The target was the MIP18 family-like domain-containing protein from Parvarchaeum.

Target sequence: MEIKVKEEDVIKGLKQCYDPEIPANIYDLGLVYKIEINGTEVNIVMTLTSPFCPVTDYLVEDIRGKVMDFSGATKVNIDITFDPPWTKDNMTDEARAELGI

Starting binder sequence: SPLRELFRKMILAVHAFKVARKRGASEDALRREAERVGRENGVDAEEILEILRQVRAKWRALAQ

Predicted complex (target, then binder):
Amino acid sequence: MEIKVKEEDVIKGLKQCYDPEIPANIYDLGLVYKIEINGTEVNIVMTLTSPFCPVTDYLVEDIRGKVMDFSGATKVNIDITFDPPWTKDNMTDEARAELGI
Amino acid sequence: SPLRELFRKMILAVHAFKVARKRGASEDALRREAERVGRENGVDAEEILEILRQVRAKWRALAQ
């Protein structure tokens, strides 16, 4: 049986990626809008907490590497959008409790 | 590149903060953890603490 990319493993990879300005992982911050899996290819639609983050390219590089490492994906495409814009209400209860808000 | 290095330092600062919060989140705990992480990764602890001051100010504003 060939190994197939599983959404739960993609999510594990996303949880290893941290926002550089808010001390929580990007998945629990609610930055990830969509995960689409086609065989070993993963397409991610996500947003950022700020539209003018100077280190965005390095964050995207980190996400791609972590998702590939945890899921076995051979290709990861990341589409950054600000529609809808991120708000703090997107955060999970776990992230809110950890950040004290 | 300078931006890659900035990203690395920002992530180190986030990890230092998460560990310090698990240990009671005092400012002394934060400084000690920034010093440890700085030593382990070749980064001045004061630089880590400065990044944390800026980051914490930003997310406090978001909590309003």

Structures and binding effects were computed rather than measured, with each effect judged from the predicted complex and its interface.

## Mutant 1: S1R+K58Y+L62M

S1R+K58Y+L62M was predicted to destabilize the complex greatly. In the starting binder, S1 hydrogen-bonded to target Y58, K58 formed a salt bridge with target E21, and L62 lay against target I22 and W86. The mutant could not be placed reliably, so its contacts were unknown, although tyrosine could not have kept the salt bridge. The starting design remained the current lead.

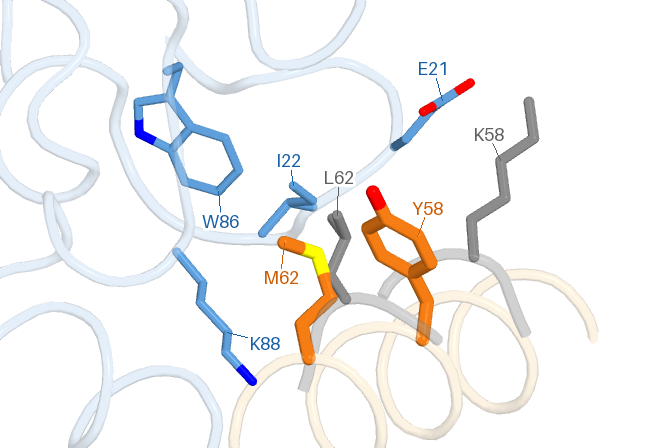
Binder L62M and K58Y are shown with old side chains in gray, new ones in orange, and target E21, I22, W86 and K88 in blue. Dashes in these pictures mark polar contacts in a single prediction; some don't hold up in repeat predictions, and the text doesn't count them.

## Mutant 2: V14W+K18Y+L62R

Against the current lead, V14W+K18Y+L62R was predicted to give a far poorer binder. On binder helix 1, V14 had touched target Y18 and P23, and K18 had touched the same tyrosine. Two bulky aromatics may have crowded this target loop, or binder R62 may have suited its nonpolar site poorly, but no dependable binding mode emerged to distinguish these possibilities.

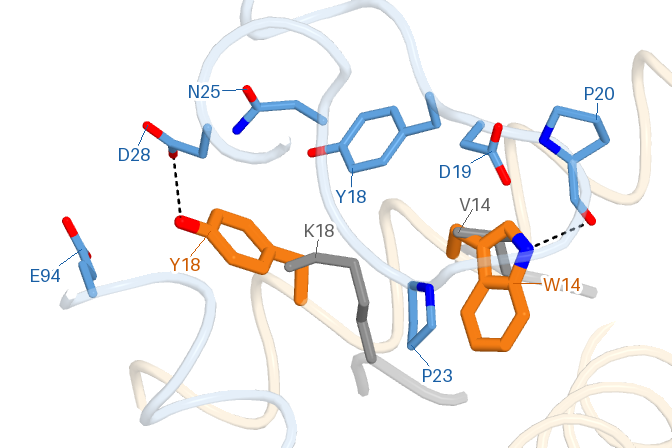
Binder V14W and K18Y are shown near target Y18, D19, P20 and P23.

## Mutant 3: V14I+K18R

In the model, V14I+K18R appeared to make the binder much better at binding the target. Binder I14, one carbon larger than valine, kept the contacts with target Y18 and P23 and also reached P20, E21 and I22. Binder R18 added a hydrogen bond to target Y18, contact with P23 and a salt bridge to E98. Fuller packing and arginine's longer reach could both have contributed. This mutant became the current lead.

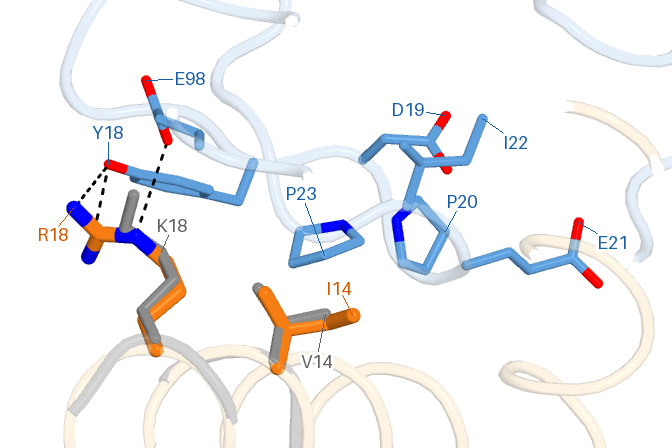
Binder V14I and K18R are shown with target Y18 through P23 and E98.

## Mutant 4: L3Y+M10Q+V19E

With L3Y+M10Q+V19E, the binder was expected to be a looser partner, and the substitutions were not kept. Binder Y3 added target P54 to the existing contact with target Y58. However, binder M10 had touched target P20, E21 and V55, whereas Q10 kept only P20, and binder I11 and I14 both lost that proline. A polar amide may have loosened this hydrophobic cluster. Binder position 19 made no consistent contact in either form.

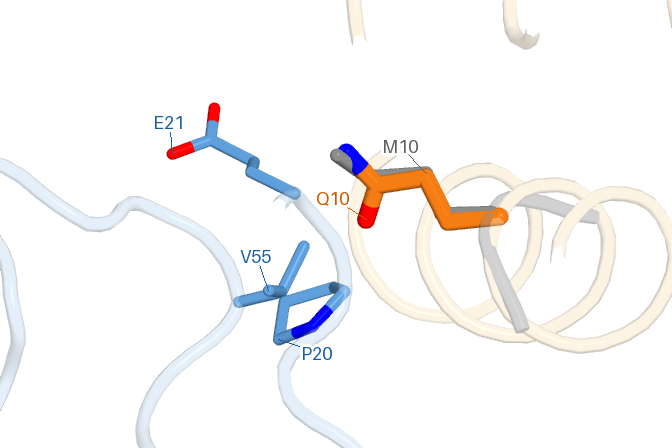
Binder M10Q is shown with target P20, E21 and V55.

## Mutant 5: L3Y+R21L+Q54R

L3Y+R21L+Q54R strongly stabilized the modelled complex. Binder Y3 again touched target P54 and Y58. Binder L21 gave up arginine's hydrogen bonds to the backbone of target A97 and E98 but offered a nonpolar partner to target L99, whose backbone gained a hydrogen bond from binder W59. Binder position 54 had no persistent target contact before or after. Better packing at both ends of helix 1 was a plausible explanation, though no substitution was isolated. All three were carried forward in the current lead.

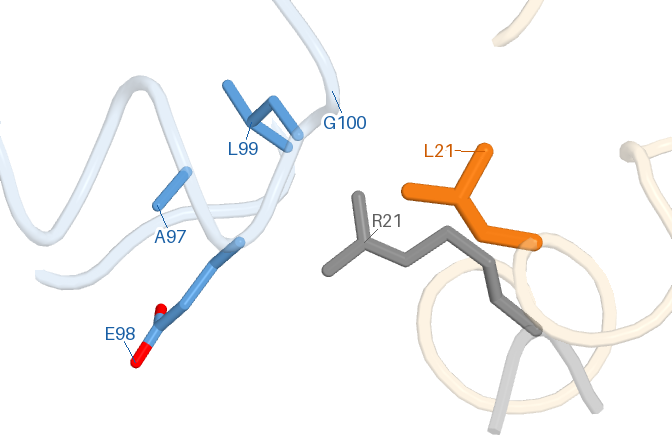
Binder R21L is shown with target A97, E98, L99 and G100.

## Mutant 6: Y3L+I14V

Relative to the current lead, Y3L+I14V was predicted to leave binding about the same. Binder L3 lost target P54 but kept target Y58, while binder V14 lost only target I22. Both lost contacts therefore seemed dispensable, suggesting that the earlier gains owed more to the accompanying substitutions. The current lead retained Y3 and I14.

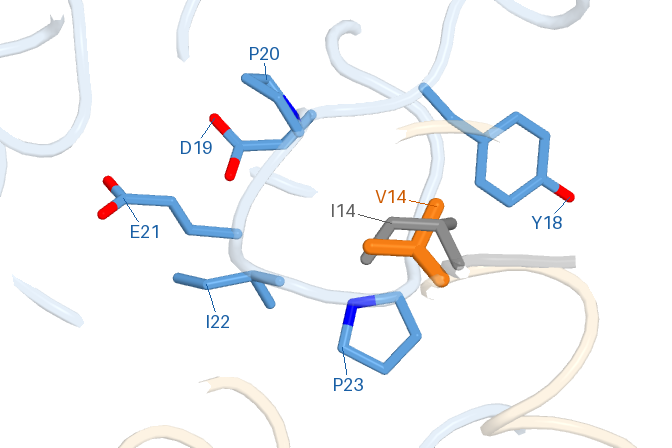
Binder I14V is shown against target Y18 through P23.

## Mutant 7: I14V+E50R

In the model, I14V+E50R appeared to make binding neither better nor worse, and it was not adopted. Valine at binder position 14 again gave up target I22 while holding the rest of the loop. The charge reversal at position 50, on binder helix 3, involved no lasting target contact, which probably explained why it was tolerated.

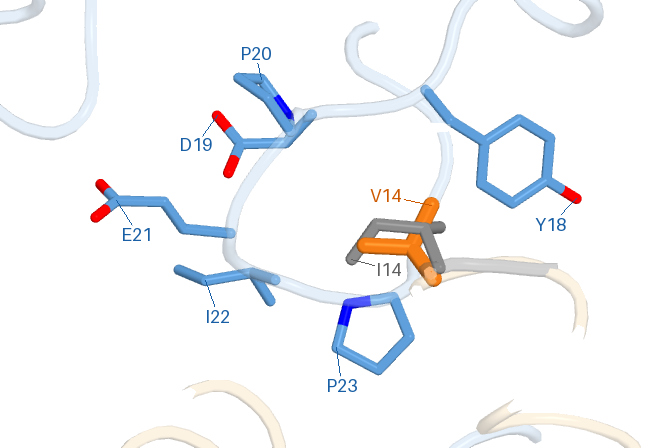
Binder I14V is shown beside target Y18, P20, E21, I22 and P23.

## Mutant 8: I14E+A63V

Introducing I14E+A63V was expected to give the target a much looser partner. Binder E14 hydrogen-bonded to the backbone of target E21, but its packing shrank to target P20 and P23, and its carboxylate lay near target D19. Binder R18 also lost its packing against target P23. Binder V63 touched target I101 as alanine had, so charge repulsion and reduced loop coverage were the likelier causes.

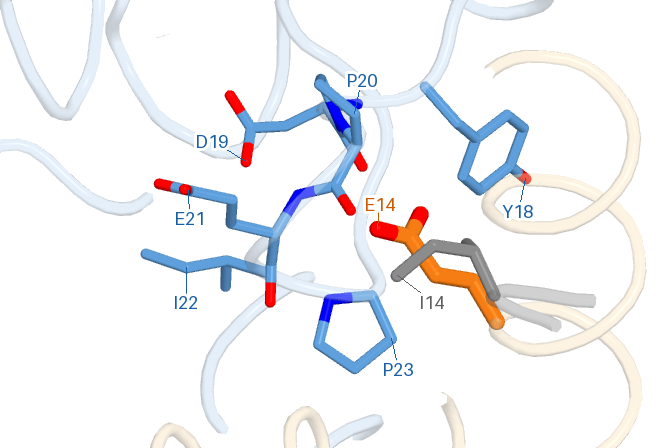
Binder I14E is shown with target D19, P20, E21 and P23.

## Mutant 9: R4Q+L21N+V55Q

R4Q+L21N+V55Q was computed to destabilize the complex severely. Binder Q4 stayed against target Y58 but lost the salt bridge to target E61, and binder N21 left target L99 and only grazed E98. Binder Q55 exchanged contact with target P23 for contact with target E21 and a hydrogen bond to the P20 backbone. The hydrogen bond from binder W59 also disappeared. The new contacts apparently could not replace the lost charge pairing and nonpolar packing.

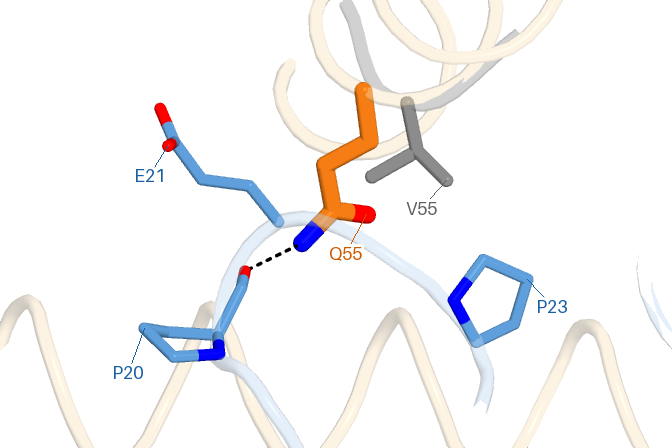
Binder V55Q is shown with target P20, E21 and P23.

## Mutant 10: I14R+L21Y+L62R

Compared with the current lead, I14R+L21Y+L62R was predicted to yield a much poorer binder. Binder I14 had covered the target Y18–P23 loop, L21 had met target L99, and L62 had met target I22 and K88. Larger or charged side chains may not have fitted these sites, but the mutant's placement was too uncertain to assign a cause.

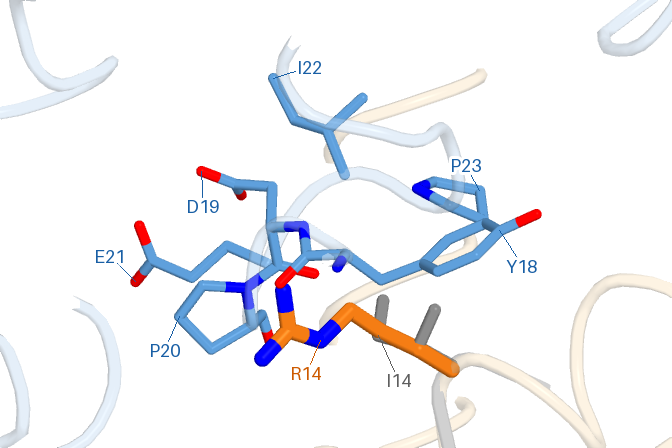
Binder I14R, laid onto the earlier design's pose, is shown with target Y18 through P23.

## Mutant 11: R4Y+L62A+A63L

In the model, R4Y+L62A+A63L left the binder far worse at binding the target. Binder Y4 preserved contact with target Y58 but not the salt bridge to target E61. On binder helix 3, the short A62 lost target I22 and scarcely reached K88, while L63 met target I101 just as alanine had. The missing charge, the missing bulk at position 62, or both could have been responsible.

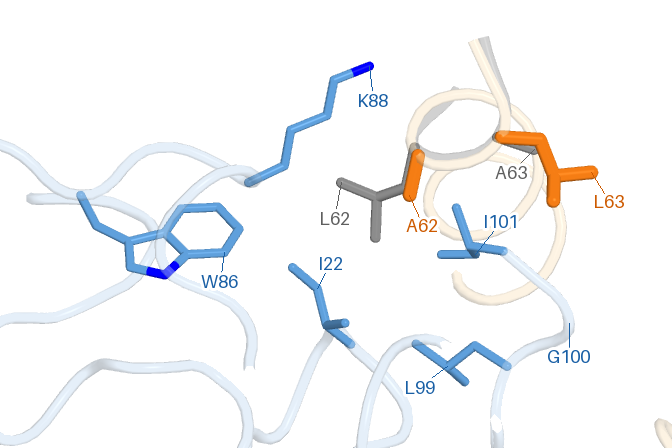
Binder L62A and A63L are shown with target I22, W86, K88 and I101.

## Mutant 12: F7V+R18K

A binder carrying F7V+R18K was expected to be a far looser partner. Binder F7 had spanned target P20, V55, Y58, L59 and D62, of which valine reached only V55 and Y58, and the contacts of nearby binder S1 and Y3 were disturbed. Binder K18 kept the salt bridge to target E98 but lost target Y18 and the hydrogen bond to the P23 backbone. Preserving hydrophobicity and charge thus seemed insufficient without the side chains' size and shape.

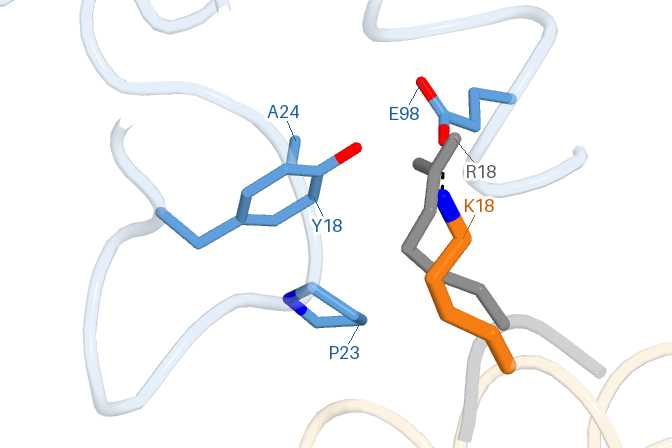
Binder R18K is shown with target Y18, P23, A24 and E98.

## Mutant 13: F17I+A63R

F17I+A63R greatly destabilized the predicted complex. Binder I17 still touched target P23, and binder R63 still touched target I101. Elsewhere, binder L21 lost target L99, while helix 3 gained contacts with target E21 and W86. The contacts did not clearly explain so large an effect, although removing an aromatic ring from a proline or placing a charge beside an isoleucine could have been unfavorable.

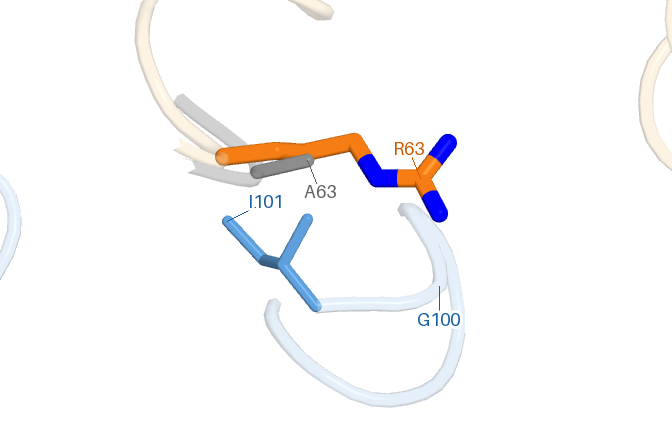
Binder A63R is shown with target G100 and I101.

## Mutant 14: I14V+L52M

Against the current lead, I14V+L52M was predicted to give an essentially unchanged binder and was not retained. Binder V14 lost target E21 and I22 but held Y18, P20 and P23, which appeared to be enough. Neither leucine nor methionine at position 52, on binder helix 3, engaged the target consistently.

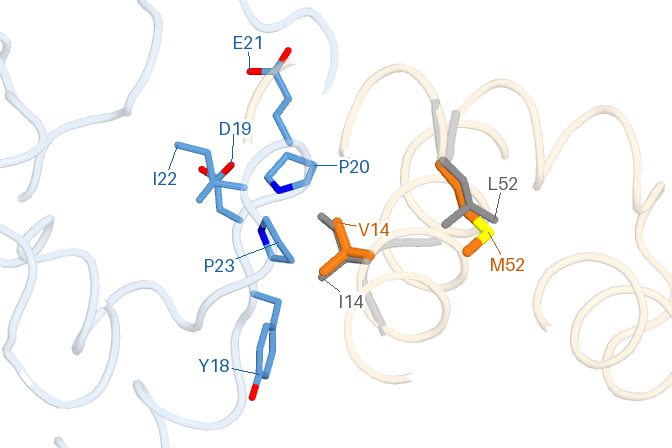
Binder I14V and L52M are shown with target Y18 through P23.

## Mutant 15: I14E+L21N

In the model, I14E+L21N appeared to make binding much worse. Binder E14 lost target P20 and E21, although it hydrogen-bonded to the backbone of target A24, and binder N21 made only marginal contact with target L99. No close approach to target D19 was seen this time, so lost nonpolar packing was a more consistent explanation for both I14E mutants than repulsion alone.

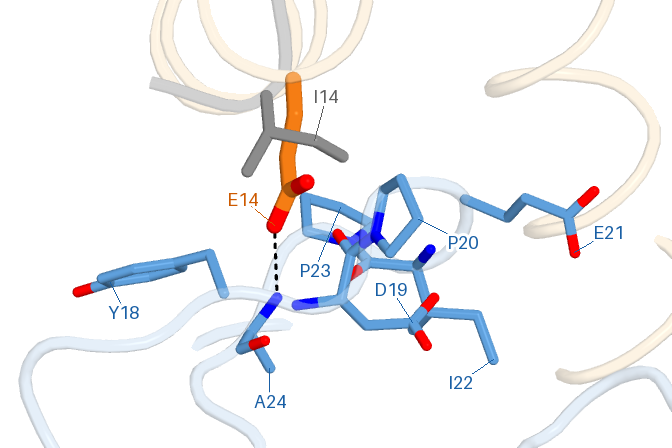
Binder I14E is shown with target Y18 through A24.

## Mutant 16: F7G+R18I+V55A

Engineering in F7G+R18I+V55A was expected to leave the target with a far looser partner. Lacking a side chain, binder G7 only brushed target V55 and Y58, and the salt bridge from binder R4 disappeared. Binder I18 still touched target Y18 and P23 but could not pair with E98, while binder A55 no longer reached target P23. Losses at several sites probably added up.

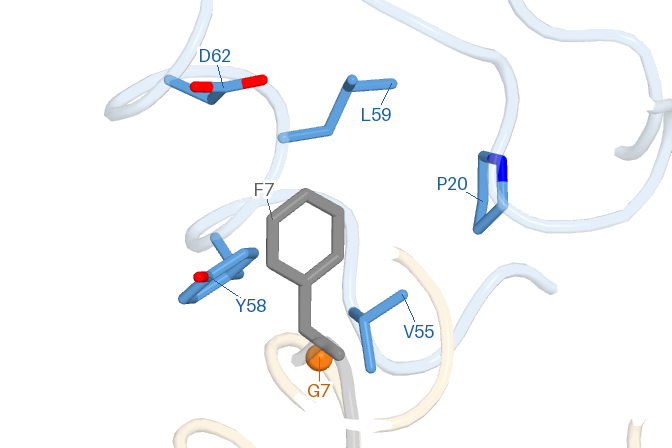
Binder F7G is shown with target P20, V55, Y58, L59 and D62.

## Mutant 17: R4M+F7I

R4M+F7I was predicted to destabilize the complex sharply. Binder M4 lost arginine's contacts with target Y58 and E61, and binder I7 kept only target V55 and Y58 from the patch that phenylalanine had covered. Binder S1 and Y3 also lost their target contacts. Every mutant replacing F7 had disturbed these neighbors, suggesting that the ring helped seat the start of helix 1.

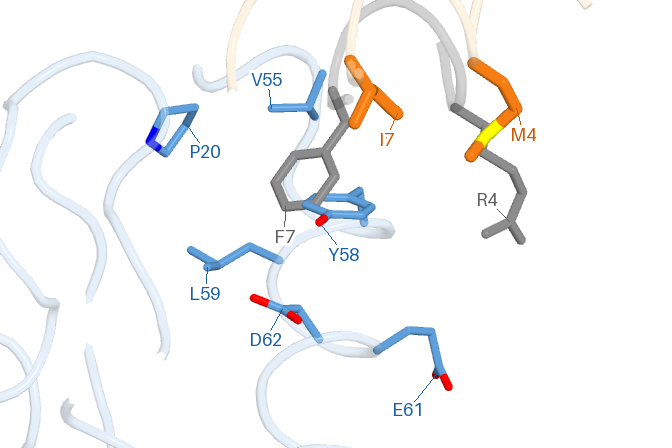
Binder F7I and R4M are shown with target P20, V55, Y58, L59, E61 and D62.

## Final design and target preferences

Mutant 5 was the best design overall. It carried L3Y+V14I+K18R+R21L+Q54R and was predicted to bind far better than the starting design, with a confidently modelled interface.

Final binder sequence: SPYRELFRKMILAIHAFRVALKRGASEDALRREAERVGRENGVDAEEILEILRRVRAKWRALAQ

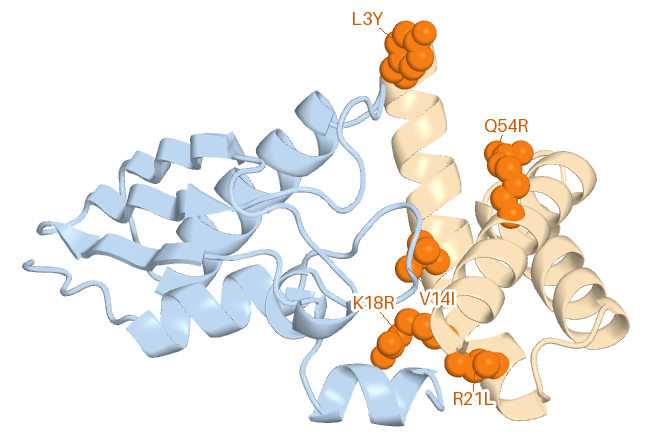
The final complex is shown with the target in pale blue, the binder in pale orange and the substituted side chains as orange spheres.

The predictions favored a largely hydrophobic binder face over the target Y18–P23 loop and V55/Y58 patch, supported by salt bridges. Because substitutions were always combined, preferences at individual positions remained inferences. On binder helix 1, these were a large aromatic at 7, isoleucine or valine at 14, methionine at 10, leucine at 21, and arginines at 4 and 18 facing target E61 and E98. Binder position 3 accepted tyrosine or leucine. On helix 3, the predictions favored keeping nonpolar V55 and L62, along with K58 opposite target E21, while binder positions 50 and 52 tolerated change.

The predictions disfavored mutants that shrank binder F7 or L62, put a charge or a bulky aromatic at 14, placed polar amides at 10, 21 or 55, removed the salt bridges, or replaced F17 and A63 together.